The binder covers a patch of β-strands and adjoining loops on its target, a PqqD family protein from Rhizobiaceae. The patch offers hydrophobic side chains, exposed backbone groups and a few acidic residues. All structures and binding outcomes described here come from computation, and none has been measured.

Target sequence: MPSSISELRQEAGSELNTLWEKSDTVLWAFTSDGIVLHNFTQGICLELDATAHVVWSYLDGRHSTKDIAEKLCELPARGDSSPDGNSAFVIKVIGELLAGGFIRSRQ

Starting binder, 70 residues: MSLEEELEEIYERLIREFEEEYSRLSPEGQRRVREILRRIIKFLLRREPDRGLTVERVRQFFRQLLERFA

Folding the sequences together gives this model.
């Protein structure tokens, strides 16, 4: 149990500092409120709302999960959002994007 | 009109609209592009009731797809 807990904490820390970049096989189209993505090698589509679209815009190999969460805190439309809530949201979006093959880790 | 009939109509419309770009692809490229395009149309038809918005979004995907297989 203790080593498993330590491994979970270590993975969370590494995830927050991981740099993310978009996969080369992704196509996209704007929607009314966000963006829809398609990975044509895996045949997977994913819709992102306006806030998730902002997360997507920062996935350029130069921003970590933590960096993106801080950027979300700076947005006027998210005035009442907490840093912890923004971090949880970014982690969730990153997880969905990773599962669908839309992004990969840089480090 | 059935989902498959709408899909085929949108598919034929877009192939016609981009006929020049499409015809320049290899036979294998054309087969891959057709398969992917039909998949995208099906996904969007299930999620967007506005036919005009669906066509516009598929157009955005198709332009990118044709460029990638050129």
């Amino acid at each position: 149990m203790p080593s498993s807990i330590s491994e979970l904490r270590q993975e969370a820390g590494s995830e927050l500092n991981t740099l993310w970049e978009k996969s080369d096989t992704v196509l996209w189209a704007f929607t009314s409120d966000g963006i829809v993505l398609h990975n044509f090698t895996q045949g997977i589509c994913l819709e992102l709302d306006a806030t998730a679209h902002v997360v997507w815009s920062y996935l350029d190999g130069r921003h970590s999960t933590k960096d993106i969460a801080e950027k979300l805190c700076e947005l006027p439309a998210r005035g009442d959002s907490s840093p912890d809530g923004n971090s949880a949201f970014v982690i969730k979006v990153i997880g969905e994007l990773l599962a669908g093959g839309f992004i990969r880790s840089r480090q | 009109m059935s989902l498959e009939e709408e899909l085929e109509e949108i598919y034929e419309r877009l192939i016609r609209e981009f006929e020049e770009e499409y015809s320049r692809l290899s036979p294998e490229g054309q087969r891959r592009v057709r398969e992917i395009l039909r998949r995208i149309i099906k996904f969007l038809l299930r999620r967007e009731p506005d036919r005009g918005l669906t066509v516009e979004r598929v157009r955005q995907f198709f332009r990118q797809l044709l460029e990638r297989f050129a």

The binder meets the target with its second and third helices. Helix 2 lies against the target's V36, H38, F40, G43, C45 and E47, while helix 3 follows the stretch from D24 to T31 and also reaches V36 to F40. Each trial mutates the binder and is compared with the template, the best design so far.

The first trial combines I36->L and R47->H in helix 2. I36 rests against the target's F40, and R47 forms a salt bridge with its E47. The variant is predicted to behave as a severely compromised binder. It cannot be placed reliably on the target. Histidine is shorter than arginine and mostly neutral, so a lost salt bridge is plausible, but the reshaped side chain at 36 could also be responsible.

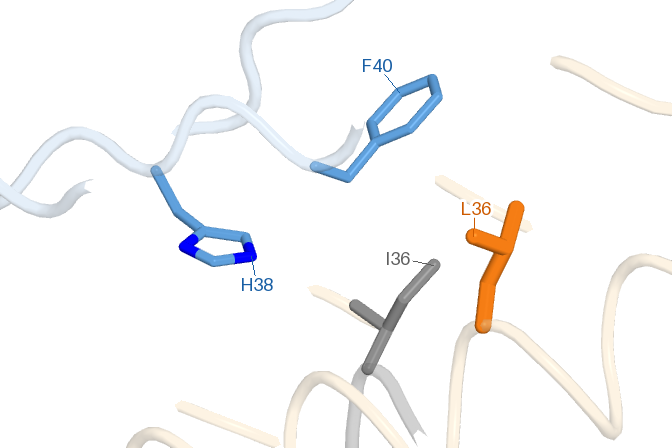
I36->L near the target's H38 and F40, with the old side chain in gray, the new one in orange and target residues in blue. Only one of the repeated predictions is pictured each time, with dashes for its possible hydrogen bonds; the text follows the consensus of the predictions, so the two can differ.

Trial 2 makes F43->M, replacing a ring that lies on the target's V36 and C45. Put simply, the mutation is predicted to make this binder stick much less tightly. No dependable binding position emerges. Methionine is still hydrophobic, but its flexible chain probably covers this strand surface less well than a flat, rigid ring.

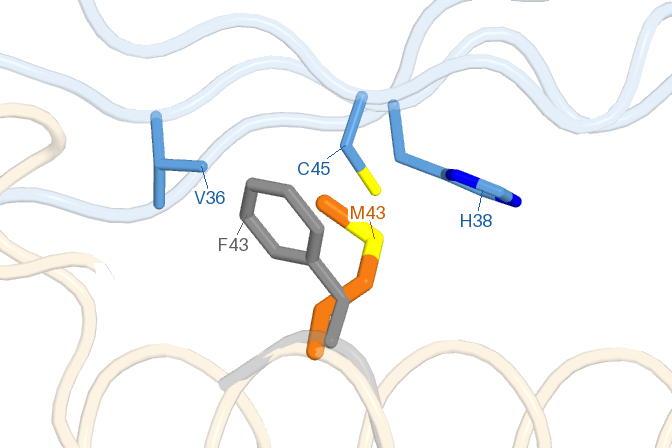
F43->M, laid onto the earlier design's pose, with the target's V36, H38 and C45.

Trial 3 tests Q60->V in helix 3, where the glutamine touches the target's A29 and hydrogen-bonds to the backbone of F30. All told, the variant is expected to bind more weakly. Its contacts are uncertain, but valine's side chain cannot make that hydrogen bond and may be too short to compensate through packing.

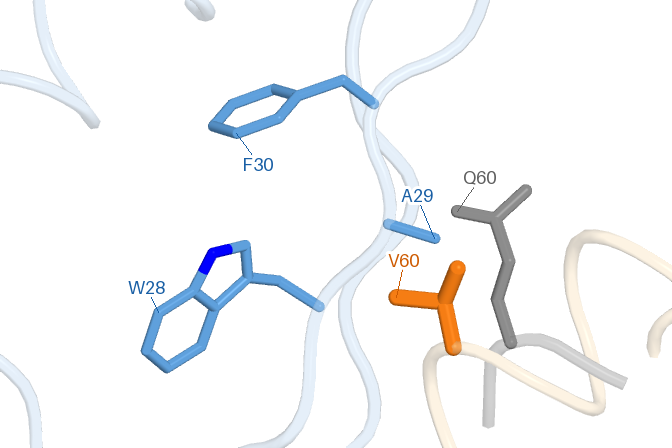
Q60->V beside the target's W28, A29 and F30.

Trial 4 replaces the same glutamine through Q60->K. The thing to know about this mutation is that it greatly weakens the predicted interaction. The model finds no convincing placement. Lysine has the reach, but it likely brings an unpartnered charge against the strand where a neutral amide sat.

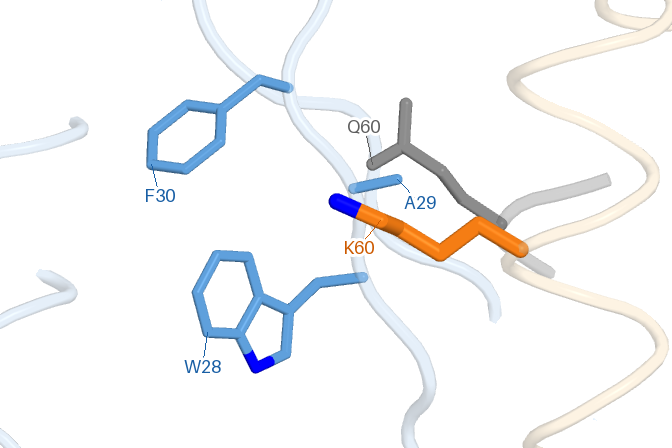
Q60->K with the target's W28, A29 and F30.

Trial 5 pairs I36->K with R68->Q. I36 contacts the target's F40, and R68 hydrogen-bonds to the backbone of its D24 and V26. Against the target, the variant is predicted to perform far worse than the template. Its position is unresolved. A charge beside F40 could be costly, as could a shorter side chain at 68, and this trial cannot separate them.

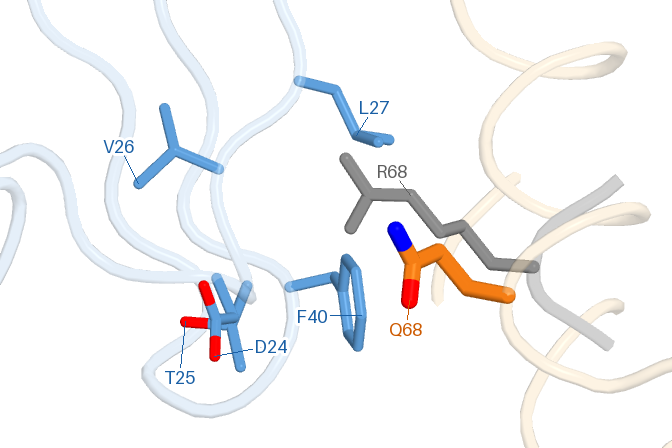
R68->Q near the target's D24, T25, V26, L27 and F40.

Trial 6 makes R39->L, at a residue lying over the target's G43. In the model, this variant looks like a worse binder than the template. It has no trustworthy placement, so the cause is unclear. Glycine offers leucine little to grip, which may make a long polar residue the better neighbor.

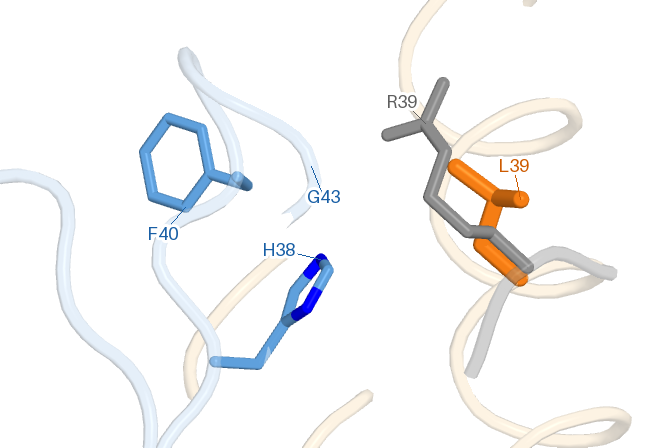
R39->L with the target's H38, F40 and G43.

Trial 7 returns to the glutamine that contacts the target's A29 and F30, with Q60->F. The variant is predicted to behave as an improved binder, and it becomes the template. F60 lies against the target's W28 and A29, while the binder's R57 now hydrogen-bonds to the F30 backbone and R68 reaches F40. The binder's F61 loses touch with L37, and Q64 stops packing against W28 but keeps its hydrogen bond. A broad, uncharged ring probably buries enough surface to offset the missing amide, which valine and lysine apparently cannot do.

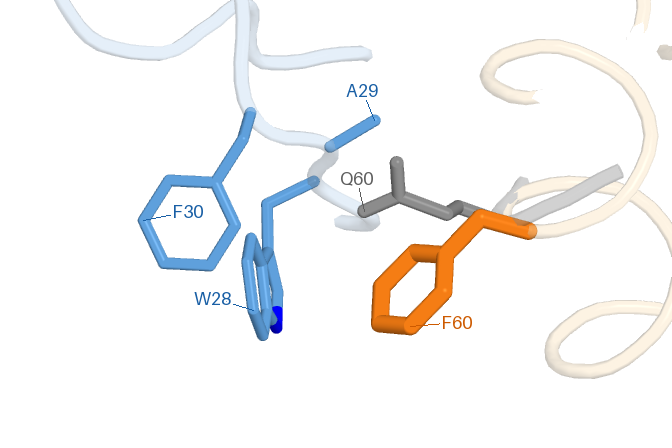
Q60->F alongside the target's W28, A29 and F30.

Trial 8 makes K42->R at a helix 2 position with no lasting target contact. Put simply, the modelled binder sticks much less tightly. R42 also stays clear of the target, although the binder's R39 gains contact with H38 and R68 with L27. These shifts do not explain so large a loss from so conservative a mutation.

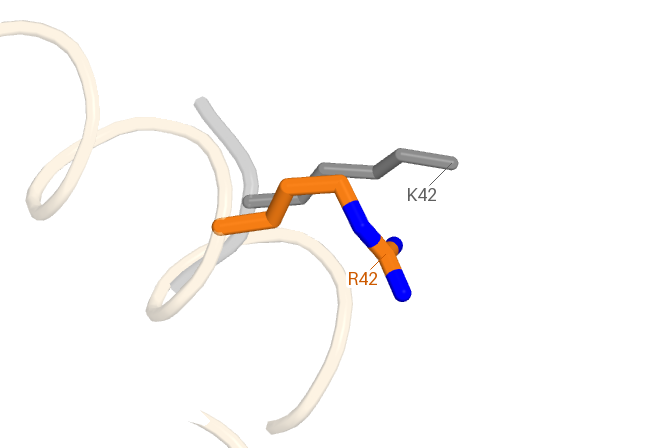
K42->R, with no target residue close enough to draw.

Trial 9 combines F43->W and Q64->I. In this template, F43 covers the target's V36, C45 and E47, while Q64 touches L27 and hydrogen-bonds to the W28 backbone. All told, the variant is predicted to bind far more weakly. It settles into no reliable arrangement. Tryptophan may be too bulky, and isoleucine gives up the hydrogen bond; either could account for the loss.

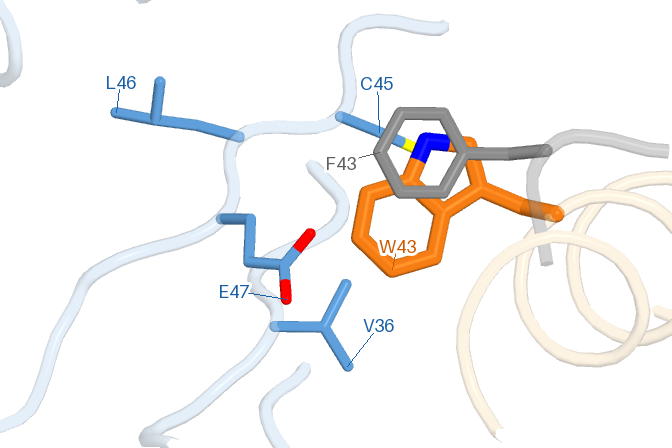
F43->W near the target's V36, C45, L46 and E47.

Trial 10 tests R57->I. The arginine touches the target's T31 and hydrogen-bonds to S32 and the F30 backbone. The thing to know here is that the mutation strengthens the predicted interaction, so it is carried forward alongside F60. I57 keeps only the contact with T31. A compact hydrophobic group may suit threonine's methyl, while arginine's hydrogen bonds may barely repay the cost of immobilizing it and stripping away water.

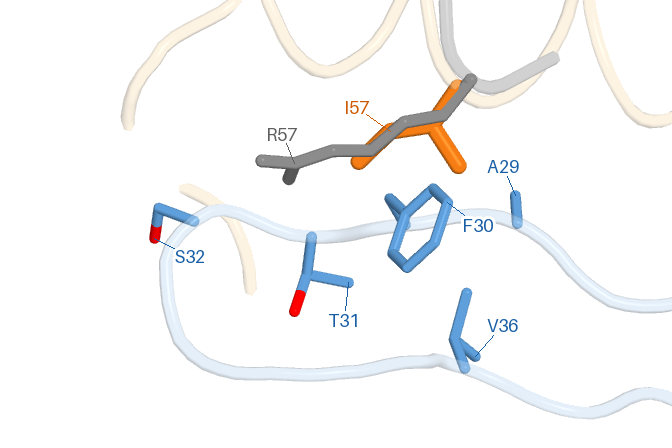
R57->I with the target's A29, F30, T31, S32 and V36.

Trial 11 makes T54->V, just ahead of helix 3's contact residues and without a steady partner on the target. The variant is predicted to perform far worse than the template. V54 makes no lasting contact either, so the interface offers no explanation. Threonine's hydroxyl often caps the start of a helix, and losing such a cap could unsettle the binder.

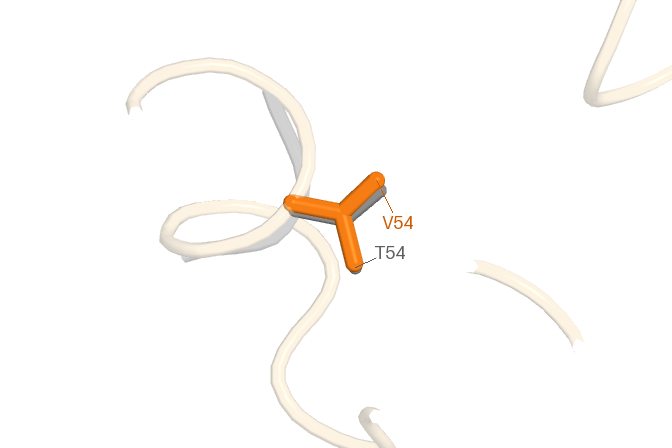
T54->V, with no target residue within drawing range.

Trial 12 reverses a charge in helix 1 with E19->R, at a residue that does not engage the target. In the model, the variant looks like neither a better nor a worse binder, and the template stays. R19 is also free of the target, which probably explains the tolerance.

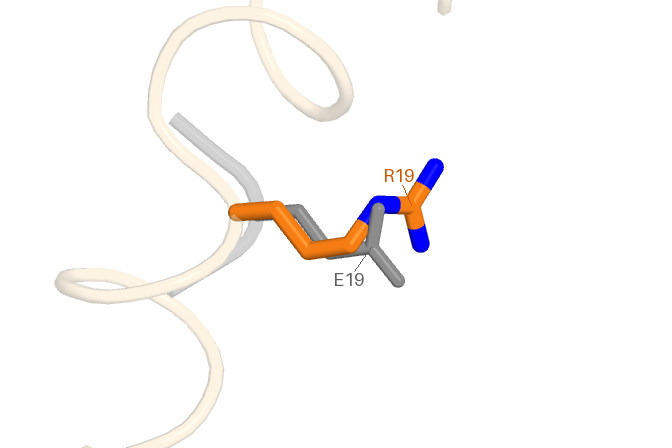
E19->R, with no target residue near enough to show.

Trial 13 combines F60->Q and F62->L. F60 lies against the target's W28 and A29, whereas F62 has no regular target contact. The variant is predicted to behave as an improved binder and becomes the template, retaining I57. Q60 touches A29 and F30 and restores the hydrogen bond to the F30 backbone; L62 stays off the target. Glutamine may be more useful now that R57 no longer supplies that bond, or leucine may improve the binder's own packing. Neither mutation can be credited alone.

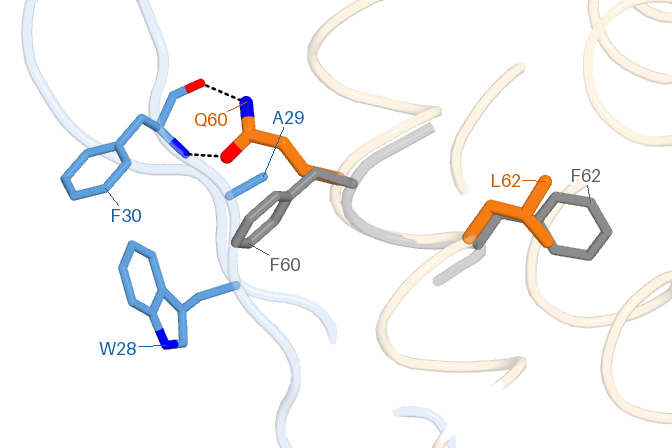
F60->Q and F62->L, with the target's W28, A29 and F30.

Trial 14 makes F43->Y and F61->T. F43 now rests on the target's C45 and E47, and F61 spans L27, W28, A29, V36 and H38. Put simply, the pair is predicted to make the binder stick much less tightly. Y43 keeps its predecessor's contacts, but T61 reaches only L27, and Q60 loses its packing against F30. The binder gains a salt bridge from R47 to E47, a contact from I57 to A29 and a hydrogen bond from R68 to the V26 backbone, evidently without compensating. Removing the central ring is the likelier cause, though tyrosine is not tested alone.

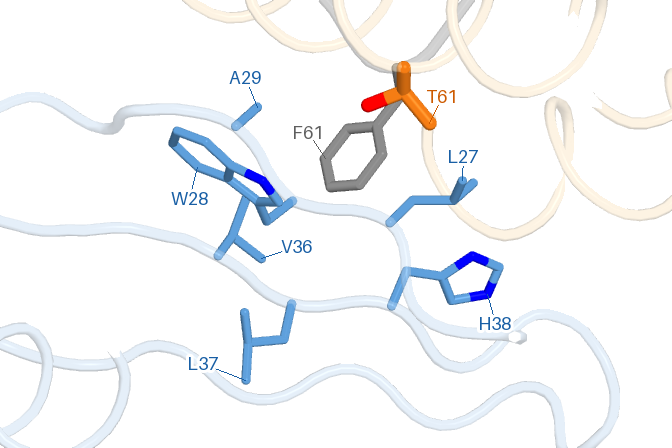
F61->T among the target's L27, W28, A29, V36, L37 and H38.

Trial 15 pairs E20->D, away from the interface, with L53->I, where leucine just grazes the target's S32. All told, the variant is expected to bind about as well as the template, which stays. Neither new residue holds a target contact, suggesting that the brush with S32 matters little.

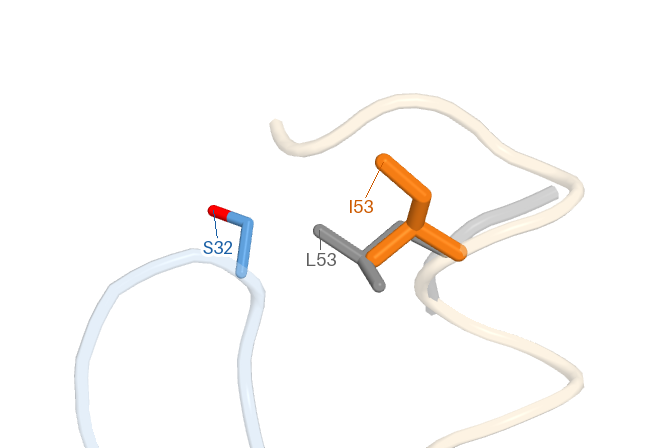
L53->I near the target's S32.

Trial 16 makes E35->Q, at a helix 2 residue with no persistent target partner. The mutation leaves the predicted interaction essentially alone and is not kept. Q35 has no partner either, so the charge here seems dispensable.

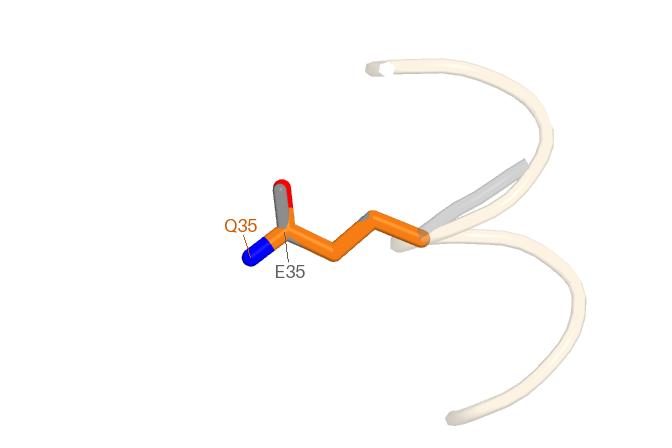
E35->Q, with no target residue close enough to appear.

Trial 17 tests R34->S, at another helix 2 position out of contact with the target. The variant is predicted to perform on par with the template, which is retained. S34 likewise makes no steady contact, and the long charged side chain appears unnecessary.

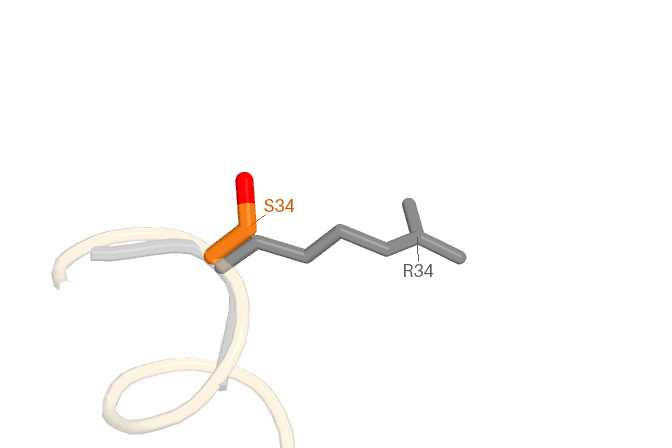
R34->S, with no target residue in drawing range.

The best design overall comes from trial 13. It differs from the start only by R57->I and F62->L, since position 60 has returned to glutamine. Its predicted binding is far better than the starting design's, and its interface is modelled with confidence.

Final binder: MSLEEELEEIYERLIREFEEEYSRLSPEGQRRVREILRRIIKFLLRREPDRGLTVEIVRQFLRQLLERFA

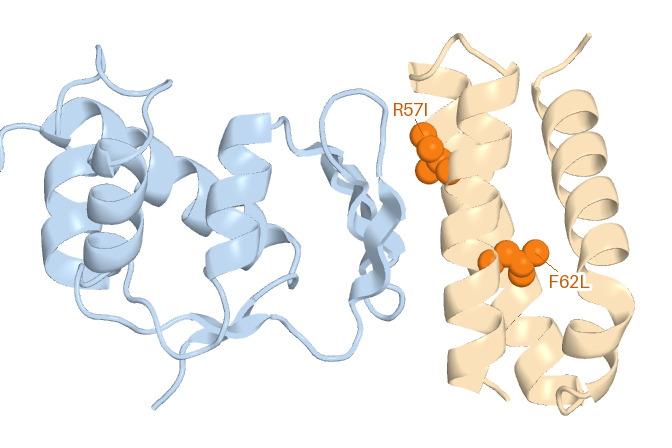
The final complex, with the target in pale blue, the binder in pale orange and side chains that differ from the start as orange spheres.

The predictions favor a hydrophobic center on this target, with the binder's F61 spread across L27, W28, A29, V36 and H38, and its F43 over C45 and E47. Around these rings, the binder's I36 meets F40, I40 meets H38, L65 meets L27, and I57 serves better than arginine beside T31. The target's exposed backbone is matched by long polar side chains, with Q60 bonding to F30, Q64 to W28 and R68 to D24. Position 60 also accepts phenylalanine, which beats glutamine when R57 and F62 are present.

The predictions argue against methionine at binder position 43, valine or lysine at 60 and leucine at 39. Shrinking F61 or replacing I36, R47, Q64 or R68 looks risky, though that evidence comes only from paired mutations. Positions 19, 20, 34, 35 and 53 tolerate the substitutions tried, but lying outside the interface is no guarantee of freedom, as the predictions strongly favor keeping K42 and T54.